# Redesigning a minibinder for translation initiation factor 1A

The target is translation initiation factor 1A from Sulfolobales.

Target sequence: MPKKDRAQEAPSRDVPRPEEGQTICVVKKMLGGDHLIVLCMDGKERLARIPGKIRKKMWMREGDVVLVGIWDFQPNRCDILYKYGNDEIKRLVNENIISREVIDQLRG

Starting binder sequence: MSREELELEIIEVVLERMDKENLTPEELERIIREELEENGGGEDAEEIFELVMSFLLRVLRSRNS

Predicted structure:
Amino acid sequence: MPKKDRAQEAPSRDVPRPEEGQTICVVKKMLGGDHLIVLCMDGKERLARIPGKIRKKMWMREGDVVLVGIWDFQPNRCDILYKYGNDEIKRLVNENIISREVIDQLRG
Amino acid sequence: MSREELELEIIEVVLERMDKENLTPEELERIIREELEENGGGEDAEEIFELVMSFLLRVLRSRNS
Repeated sequence: MPKKDRAQEAPSRDVPRPEEGQTICVVKKMLGGDHLIVLCMDGKERLARIPGKIRKKMWMREGDVVLVGIWDFQPNRCDILYKYGNDEIKRLVNENIISREVIDQLRG
Repeated sequence: MSREELELEIIEVVLERMDKENLTPEELERIIREELEENGGGEDAEEIFELVMSFLLRVLRSRNS
């Protein structure tokens, strides 16, 4: 039934995967102003922002795995695009998008 | 101002400067310490310095590699 779209995972496993200009990171520290420090799978730390239009829909904790969009011309900055849940992380690992070992290393 | 807000403010000021000029690690440390003294980190000053310096050093080195 189509009544499940808001509160439910999509059946297609709409787990967003990194596209050009995107990467997967782990939240390391919360800062003020809806900003975070993230450590990304390329080994780089970035200043991340939660965009204002999704700020109220996203609750972040240290250790969360996130998809980010890296800023043009300022690659030390990024926007948070999506927060992965545990089931979604398992899907990313099973698809070899990121390894459990890398996630554990980023979480430190 | 909260600790986290001060951390963000310092990071943003220094990142903006790093976009305009090449800084050495020594200049980076000096700028961060000046911002902390000017704004007063209180009991948290050492922790703020450690977090901000560690982050900005990593940024600096990734750009020079």

Every structure and every effect on binding described here is a computed prediction, not a measurement.

## Trial 1: E4F/L51E/F55I

In the E4F/L51E/F55I variant, the binder's predicted hold on the target is far weaker. In the starting binder, E4 rests on target L31, L51 on target K29 and I37, and F55 across target I37, E45, R46 and L47. The variant cannot be placed reliably. Shrinking the aromatic side chain and putting a charge near it may spoil the hydrophobic packing, but no single replacement can be blamed.

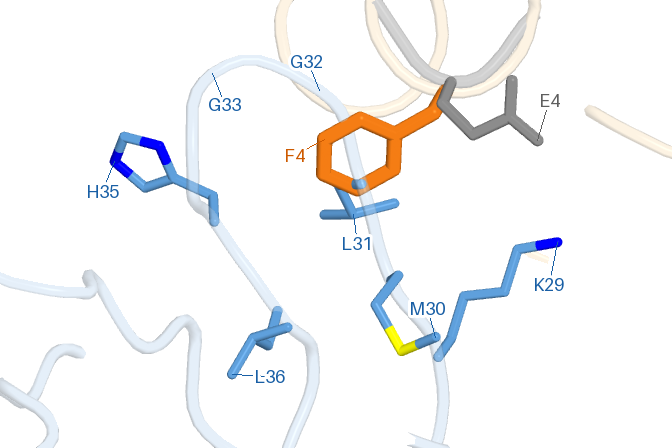
E4F near target K29, L31 and G32, with the variant laid onto the earlier pose, the old side chain gray, the new one orange and target residues blue. Here and below, any dashes link polar atoms that lie close in one sampled model; only those that persist from model to model count as bonds in the text.

## Trial 2: E5D

Consider E5D: relative to the starting binder, predicted affinity rises. Binder E5, in helix 1, grazes target G32, while the shorter aspartate keeps the charge and brushes both G32 and G33. Such light contacts do not explain the gain. E5D enters the working design.

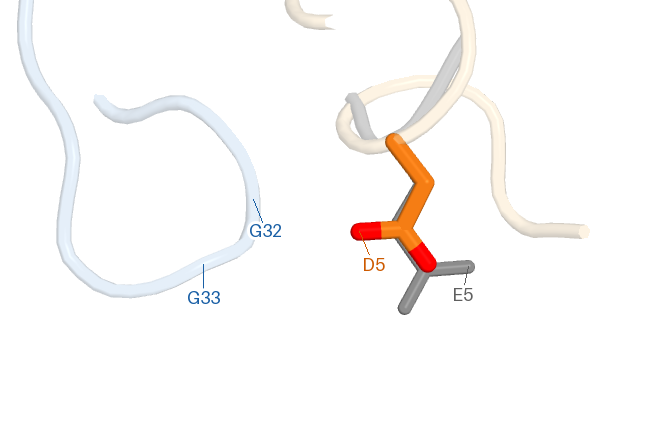
E5D beside target G32 and G33.

## Trial 3: L8A

For L8A, the computed verdict is an impaired binder. From helix 1, binder L8 reaches target L31, H35 and L47. Alanine keeps L31 and H35 but falls short of L47, and binder L51 also loses target I37. Reduced hydrophobic contact is a plausible cost in this background, and leucine stays.

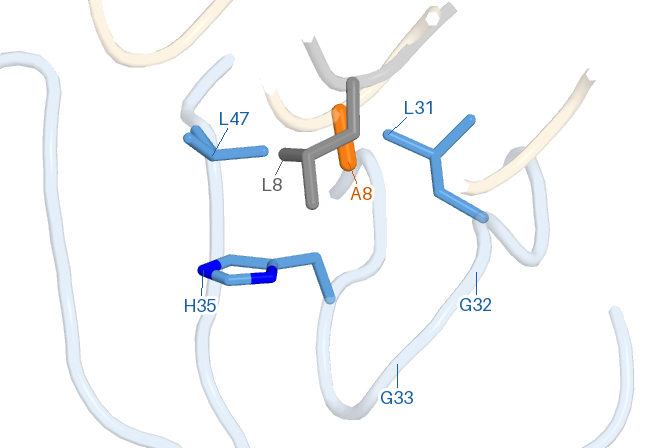
L8A with target L31, H35 and L47.

## Trial 4: R58W

Under R58W, the interface is expected to weaken. Binder R58, in helix 3, lies against the oppositely charged target E45. Tryptophan touches target K28 and I37 as well as E45, and the binder sits in a different pose. The broader contact may not make up for the lost charge and the shift.

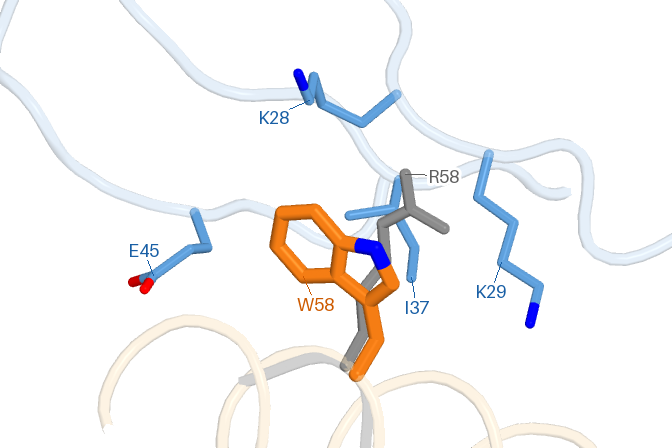
R58W near target K28, I37 and E45, with the old binder laid onto the new pose.

## Trial 5: E4P

With E4P, the binder's modelled hold is about the same. Like glutamate, proline rests on target L31 and keeps a backbone-to-backbone hydrogen bond with target G32, so the acidic group seems dispensable. Binder E12 gains contact with target L47 to no clear benefit, and the working design is unchanged.

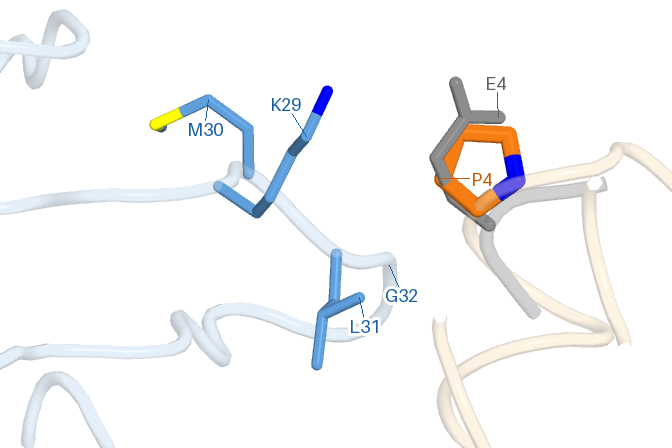
E4P beside target L31 and G32.

## Trial 6: E16Q/L51W/S54L

Take E16Q/L51W/S54L, which lowers predicted affinity relative to the working design. Binder position 16 still skims target R77, W51 meets target K29 and I37 as leucine did, and position 54 has no lasting contact.

Elsewhere, binder I11 loses target L47 and binder F55 loses target R46 and L47, although binder E7 gains a salt bridge to target K29. The bulky tryptophan may disturb its neighbors' packing, but it is not tested alone.

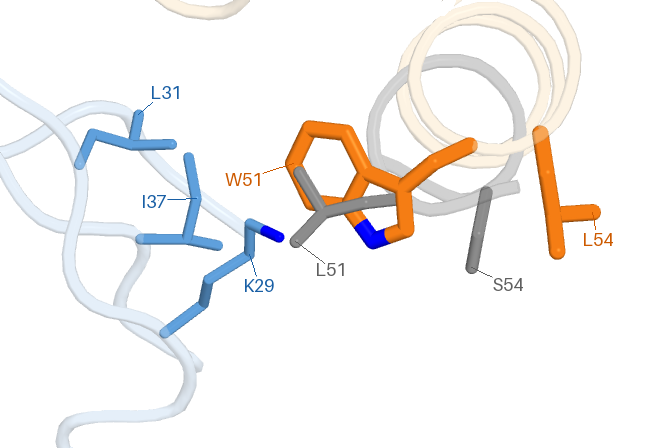
L51W and S54L with target K29, L31 and I37.

## Trial 7: D19A

The predicted verdict on D19A is an equivalent binder. Binder D19 only brushes target Q74 and N76, so probably little is lost when alanine leaves them. Binder L51 also loses target I37, which suggests that this contact is not essential. The working design stays as it is.

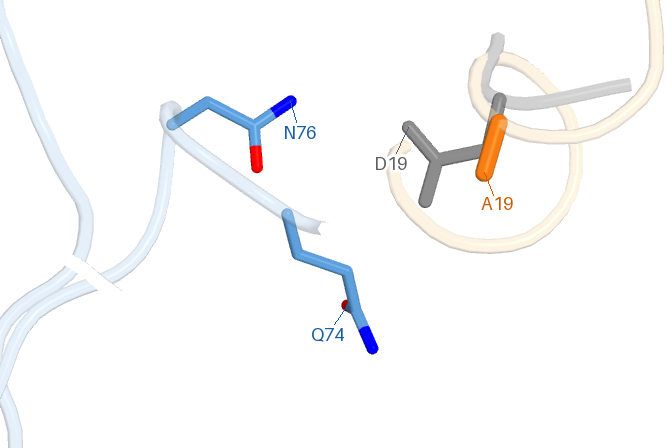
D19A near target Q74 and N76.

## Trial 8: E12Q/V59E/S62T

Under E12Q/V59E/S62T, the interface is predicted to become much weaker. Binder position 12 still grazes target H35, L47 and R77, position 59 still meets target N76, and position 62 still meets target K44. Binder I11, however, loses target L47.

These modest changes hardly explain so large a drop. Removing an acid near target R77 and putting a charge in place of a packed valine are both possible causes.

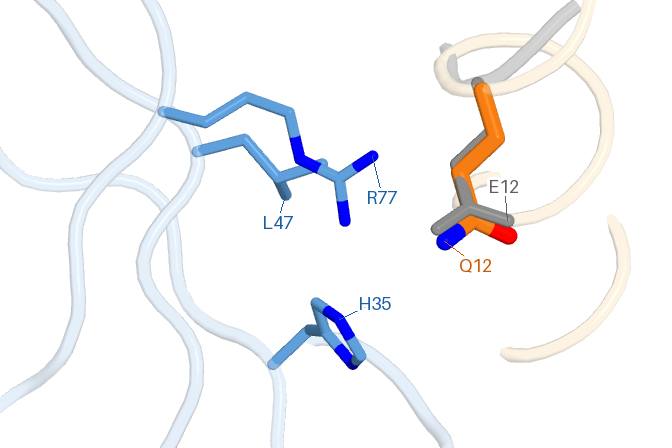
E12Q with target H35, L47 and R77.

## Trial 9: E4N/D5R/L36I

In the E4N/D5R/L36I variant, the binder's computed grip is far weaker. Binder N4 stays on target L31 but loses the backbone hydrogen bond to G32, and binder R5 leaves target G32 and G33. Binder position 36, in helix 2, has no lasting target contact either way. The start of helix 1 appears to loosen, though which replacement is responsible is unclear.

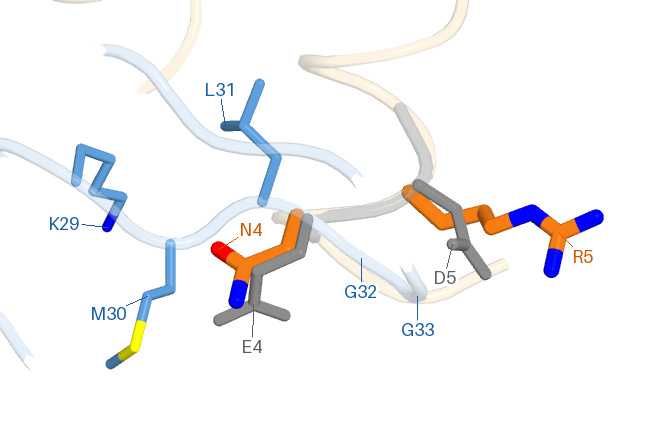
E4N and D5R near target L31, G32 and G33.

## Trial 10: E12M/D19S/S62P

Consider E12M/D19S/S62P: predicted affinity falls far below that of the working design. Binder M12 settles on target L47 and binder E7 pairs with target K29, but S19 makes no lasting contact and P62 gives up target K44. Proline lacks the backbone hydrogen donor that continues a helix, so it may fray the end of helix 3. Losing the acid at position 12 could also contribute.

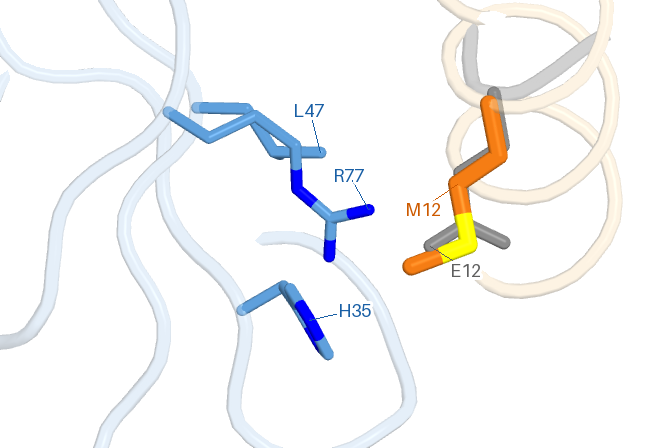
E12M with target H35, L47 and R77.

## Trial 11: E4P/D19A/R63E

For E4P/D19A/R63E, the modelled verdict is an improved binder. P4 preserves the contacts with target L31 and G32, A19 drops its light contacts, and binder L51 again leaves target I37. Where binder R63 only skimmed target N76, E63 forms a hydrogen bond to it.

E4P and D19A were each neutral alone, which points to R63E, although a combined effect remains possible. A carboxylate is a good acceptor for the amide hydrogens of asparagine. All three replacements join the working design.

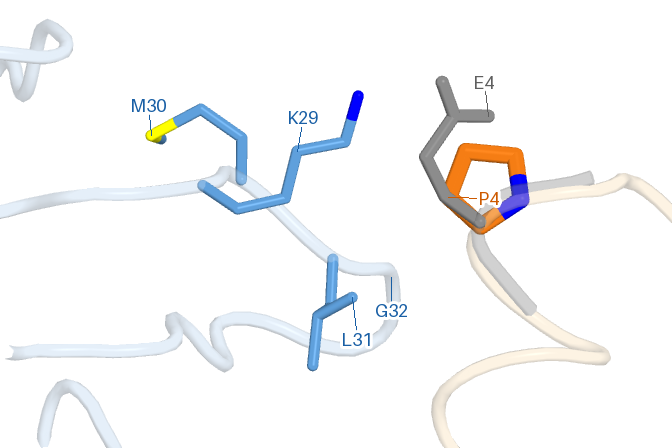
E4P with target K29, M30, L31 and G32.

## Trial 12: E16D/L28I/M53H

Under E16D/L28I/M53H, the interface is expected to strengthen. Binder E16 has no lasting target contact in the working design, but D16 makes a hydrogen bond to target Q74 and a salt bridge to target R77. Binder A19 now rests on Q74 too.

The shorter acid seems to place its charge better. Binder positions 28 and 53 remain off the interface, though they could help through the fold. All three replacements are carried forward.

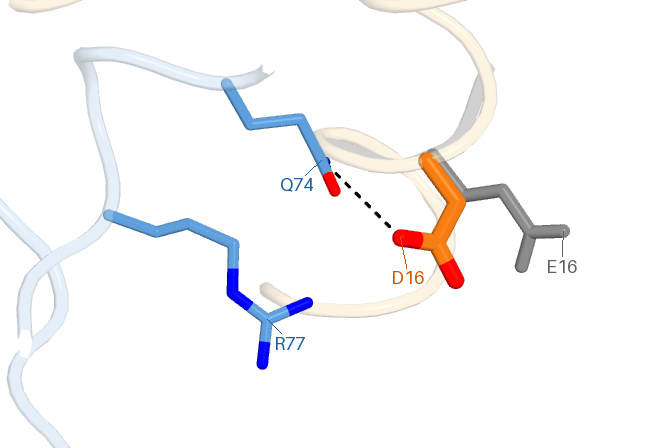
E16D with target Q74 and R77.

## Trial 13: L8A/K20A/L60W

In the L8A/K20A/L60W variant, the binder's predicted hold is essentially unchanged. A8 again misses target L47, and binder positions 20 and 60 make no lasting contact. Binder D5 gains a hydrogen bond to the backbone of target G33, and binder E12 leans on target R77. Binder R3 moves away from the like charge of target K29, while binder S62 loses target K44.

These shifts may offset the cost of L8A seen earlier, so the value of leucine appears to depend on context. The variant is not adopted.

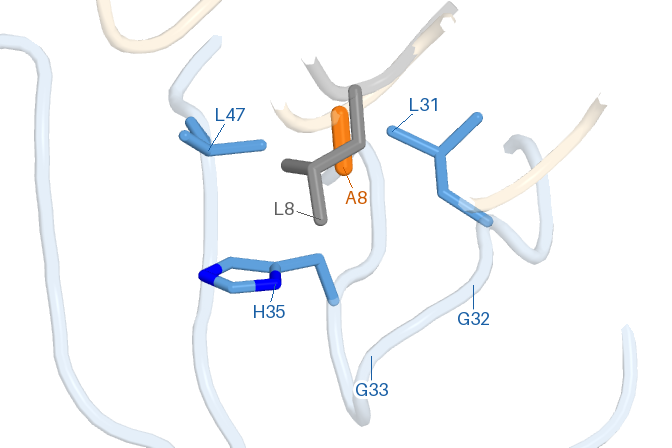
L8A near target L31, G33, H35 and L47.

## Trial 14: P4Q/E7W/F55Y

Take P4Q/E7W/F55Y, which sharply lowers computed affinity. In the working design, P4 and E7 both lie on target L31, and F55 spans target I37, E45, R46 and L47. The variant has no reliable placement, so its contacts cannot be read. A bulky tryptophan or an added tyrosine hydroxyl might fit these packed sites poorly, but their effects cannot be separated from that of P4Q.

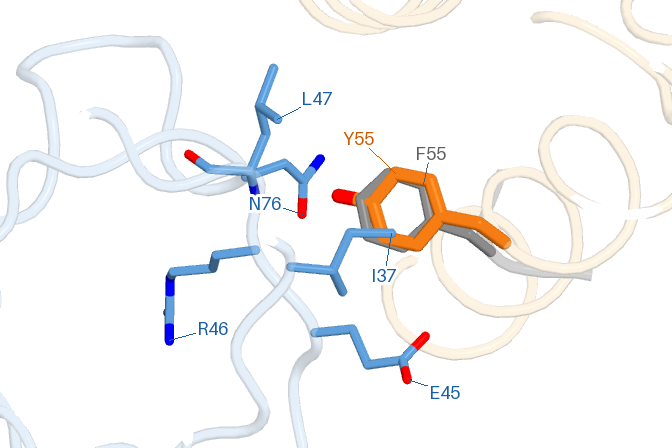
F55Y with target I37, E45, R46 and L47.

## Trial 15: R3E/D5E/E63Q

The predicted verdict on R3E/D5E/E63Q is a severely impaired binder. R3E removes a positive charge near target K29, which should ease repulsion. Yet binder E5 no longer brushes target G32 and G33, binder P4 loses its backbone bond to G32, and binder Q63 only grazes target N76. With hydrogen bonds lost near both ends of the binder, any relief is probably outweighed.

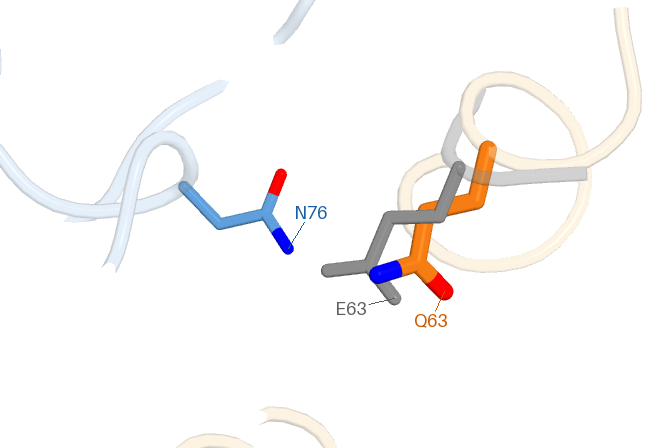
E63Q beside target N76.

## Trial 16: L8V/F55N/R58A

Under L8V/F55N/R58A, the modelled interface becomes far weaker. In the working design, L8 and F55 both cover target L47 and its surroundings, while R58 forms a salt bridge with target E45. All three side chains shrink, and no dependable pose emerges. Giving up hydrophobic bulk and a charge pair together probably leaves too little to seat the binder.

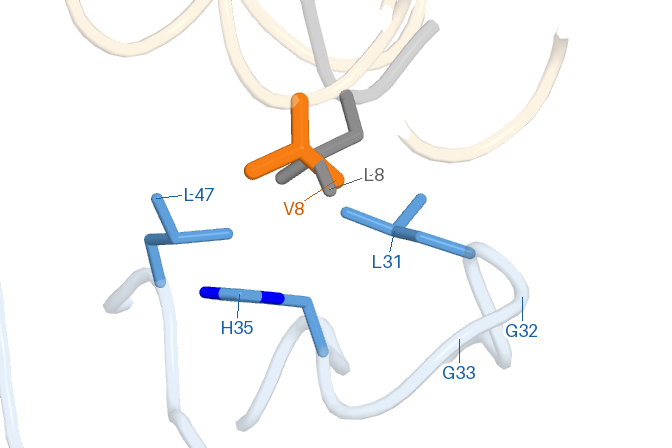
L8V with target L31, H35 and L47.

## Trial 17: F55M

With F55M, the binder's expected hold is weaker. Phenylalanine reaches target I37, E45, R46 and L47, whereas methionine keeps only I37. Binder I11, E12 and V59 gain packing on target I37, R77 and E45 respectively, while binder L15 loses R77. This single replacement suggests that hydrophobicity is not enough, and that a broad, flat ring covers the target's strands better than a flexible chain.

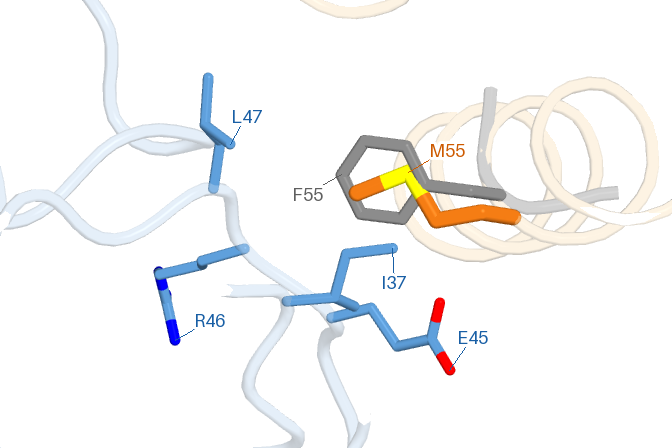
F55M with target I37, E45, R46 and L47.

## Trial 18: L8F/L15G/D16N

Consider L8F/L15G/D16N: predicted affinity drops steeply. Binder F8 keeps target H35 and L47 but trades L31 for G32. Binder G15 loses the leucine's contacts with target L47, N76 and R77, and binder N16 merely brushes R77, with no bond to Q74.

The salt bridge from binder E12 to target R77 disappears too. Losing both charge pairs is a likely cost, and glycine may also destabilize helix 1.

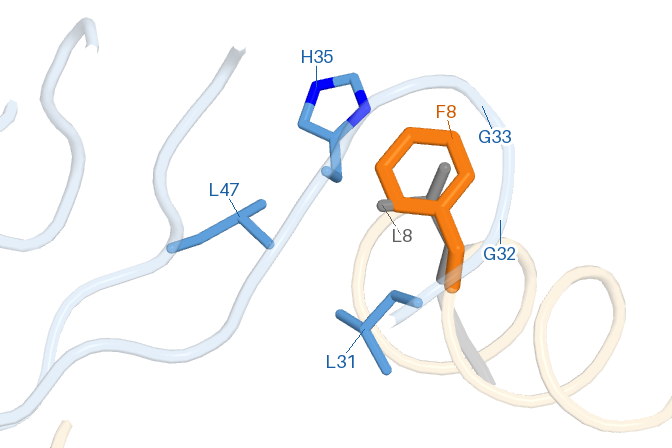
L8F with target L31, G32, H35 and L47.

## The final design: E4P/E5D/E16D/D19A/L28I/M53H/R63E

The best design comes from trial 12 and includes the replacements from trials 2 and 11. It is predicted to bind far better than the start, with a confidently modelled interface.

Final binder sequence: MSRPDLELEIIEVVLDRMAKENLTPEEIERIIREELEENGGGEDAEEIFELVHSFLLRVLRSENS

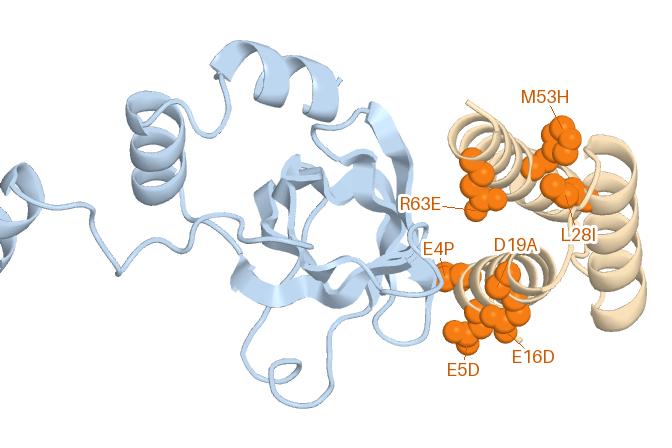
The final complex, with the target pale blue, the binder pale orange and side chains that differ from the start as orange spheres.

## What this target wants from a binder

The predictions favor a hydrophobic face on binder helices 1 and 3, laid across target L31, I37 and L47. Phenylalanine at binder position 55 has direct support, as does leucine at 8, though the latter depends on context. Binder I11 and L15 complete the cover of target L47.

Around that core, the favored designs supply polar partners: binder E12 and D16 for target R77, D16 also for target Q74, binder R58 for target E45, and binder E63 for target N76. They also have aspartate at position 5 and a backbone bond from position 4 to target G32, which either glutamate or proline allows.

The predictions argue against trading the ring at binder position 55 for methionine, or the arginine at 58 for tryptophan. More tentatively, since the evidence comes from combined replacements, they discourage removing the acids that face target R77, loosening the start of helix 1, and placing glycine or proline at helical contact positions such as 15 and 62.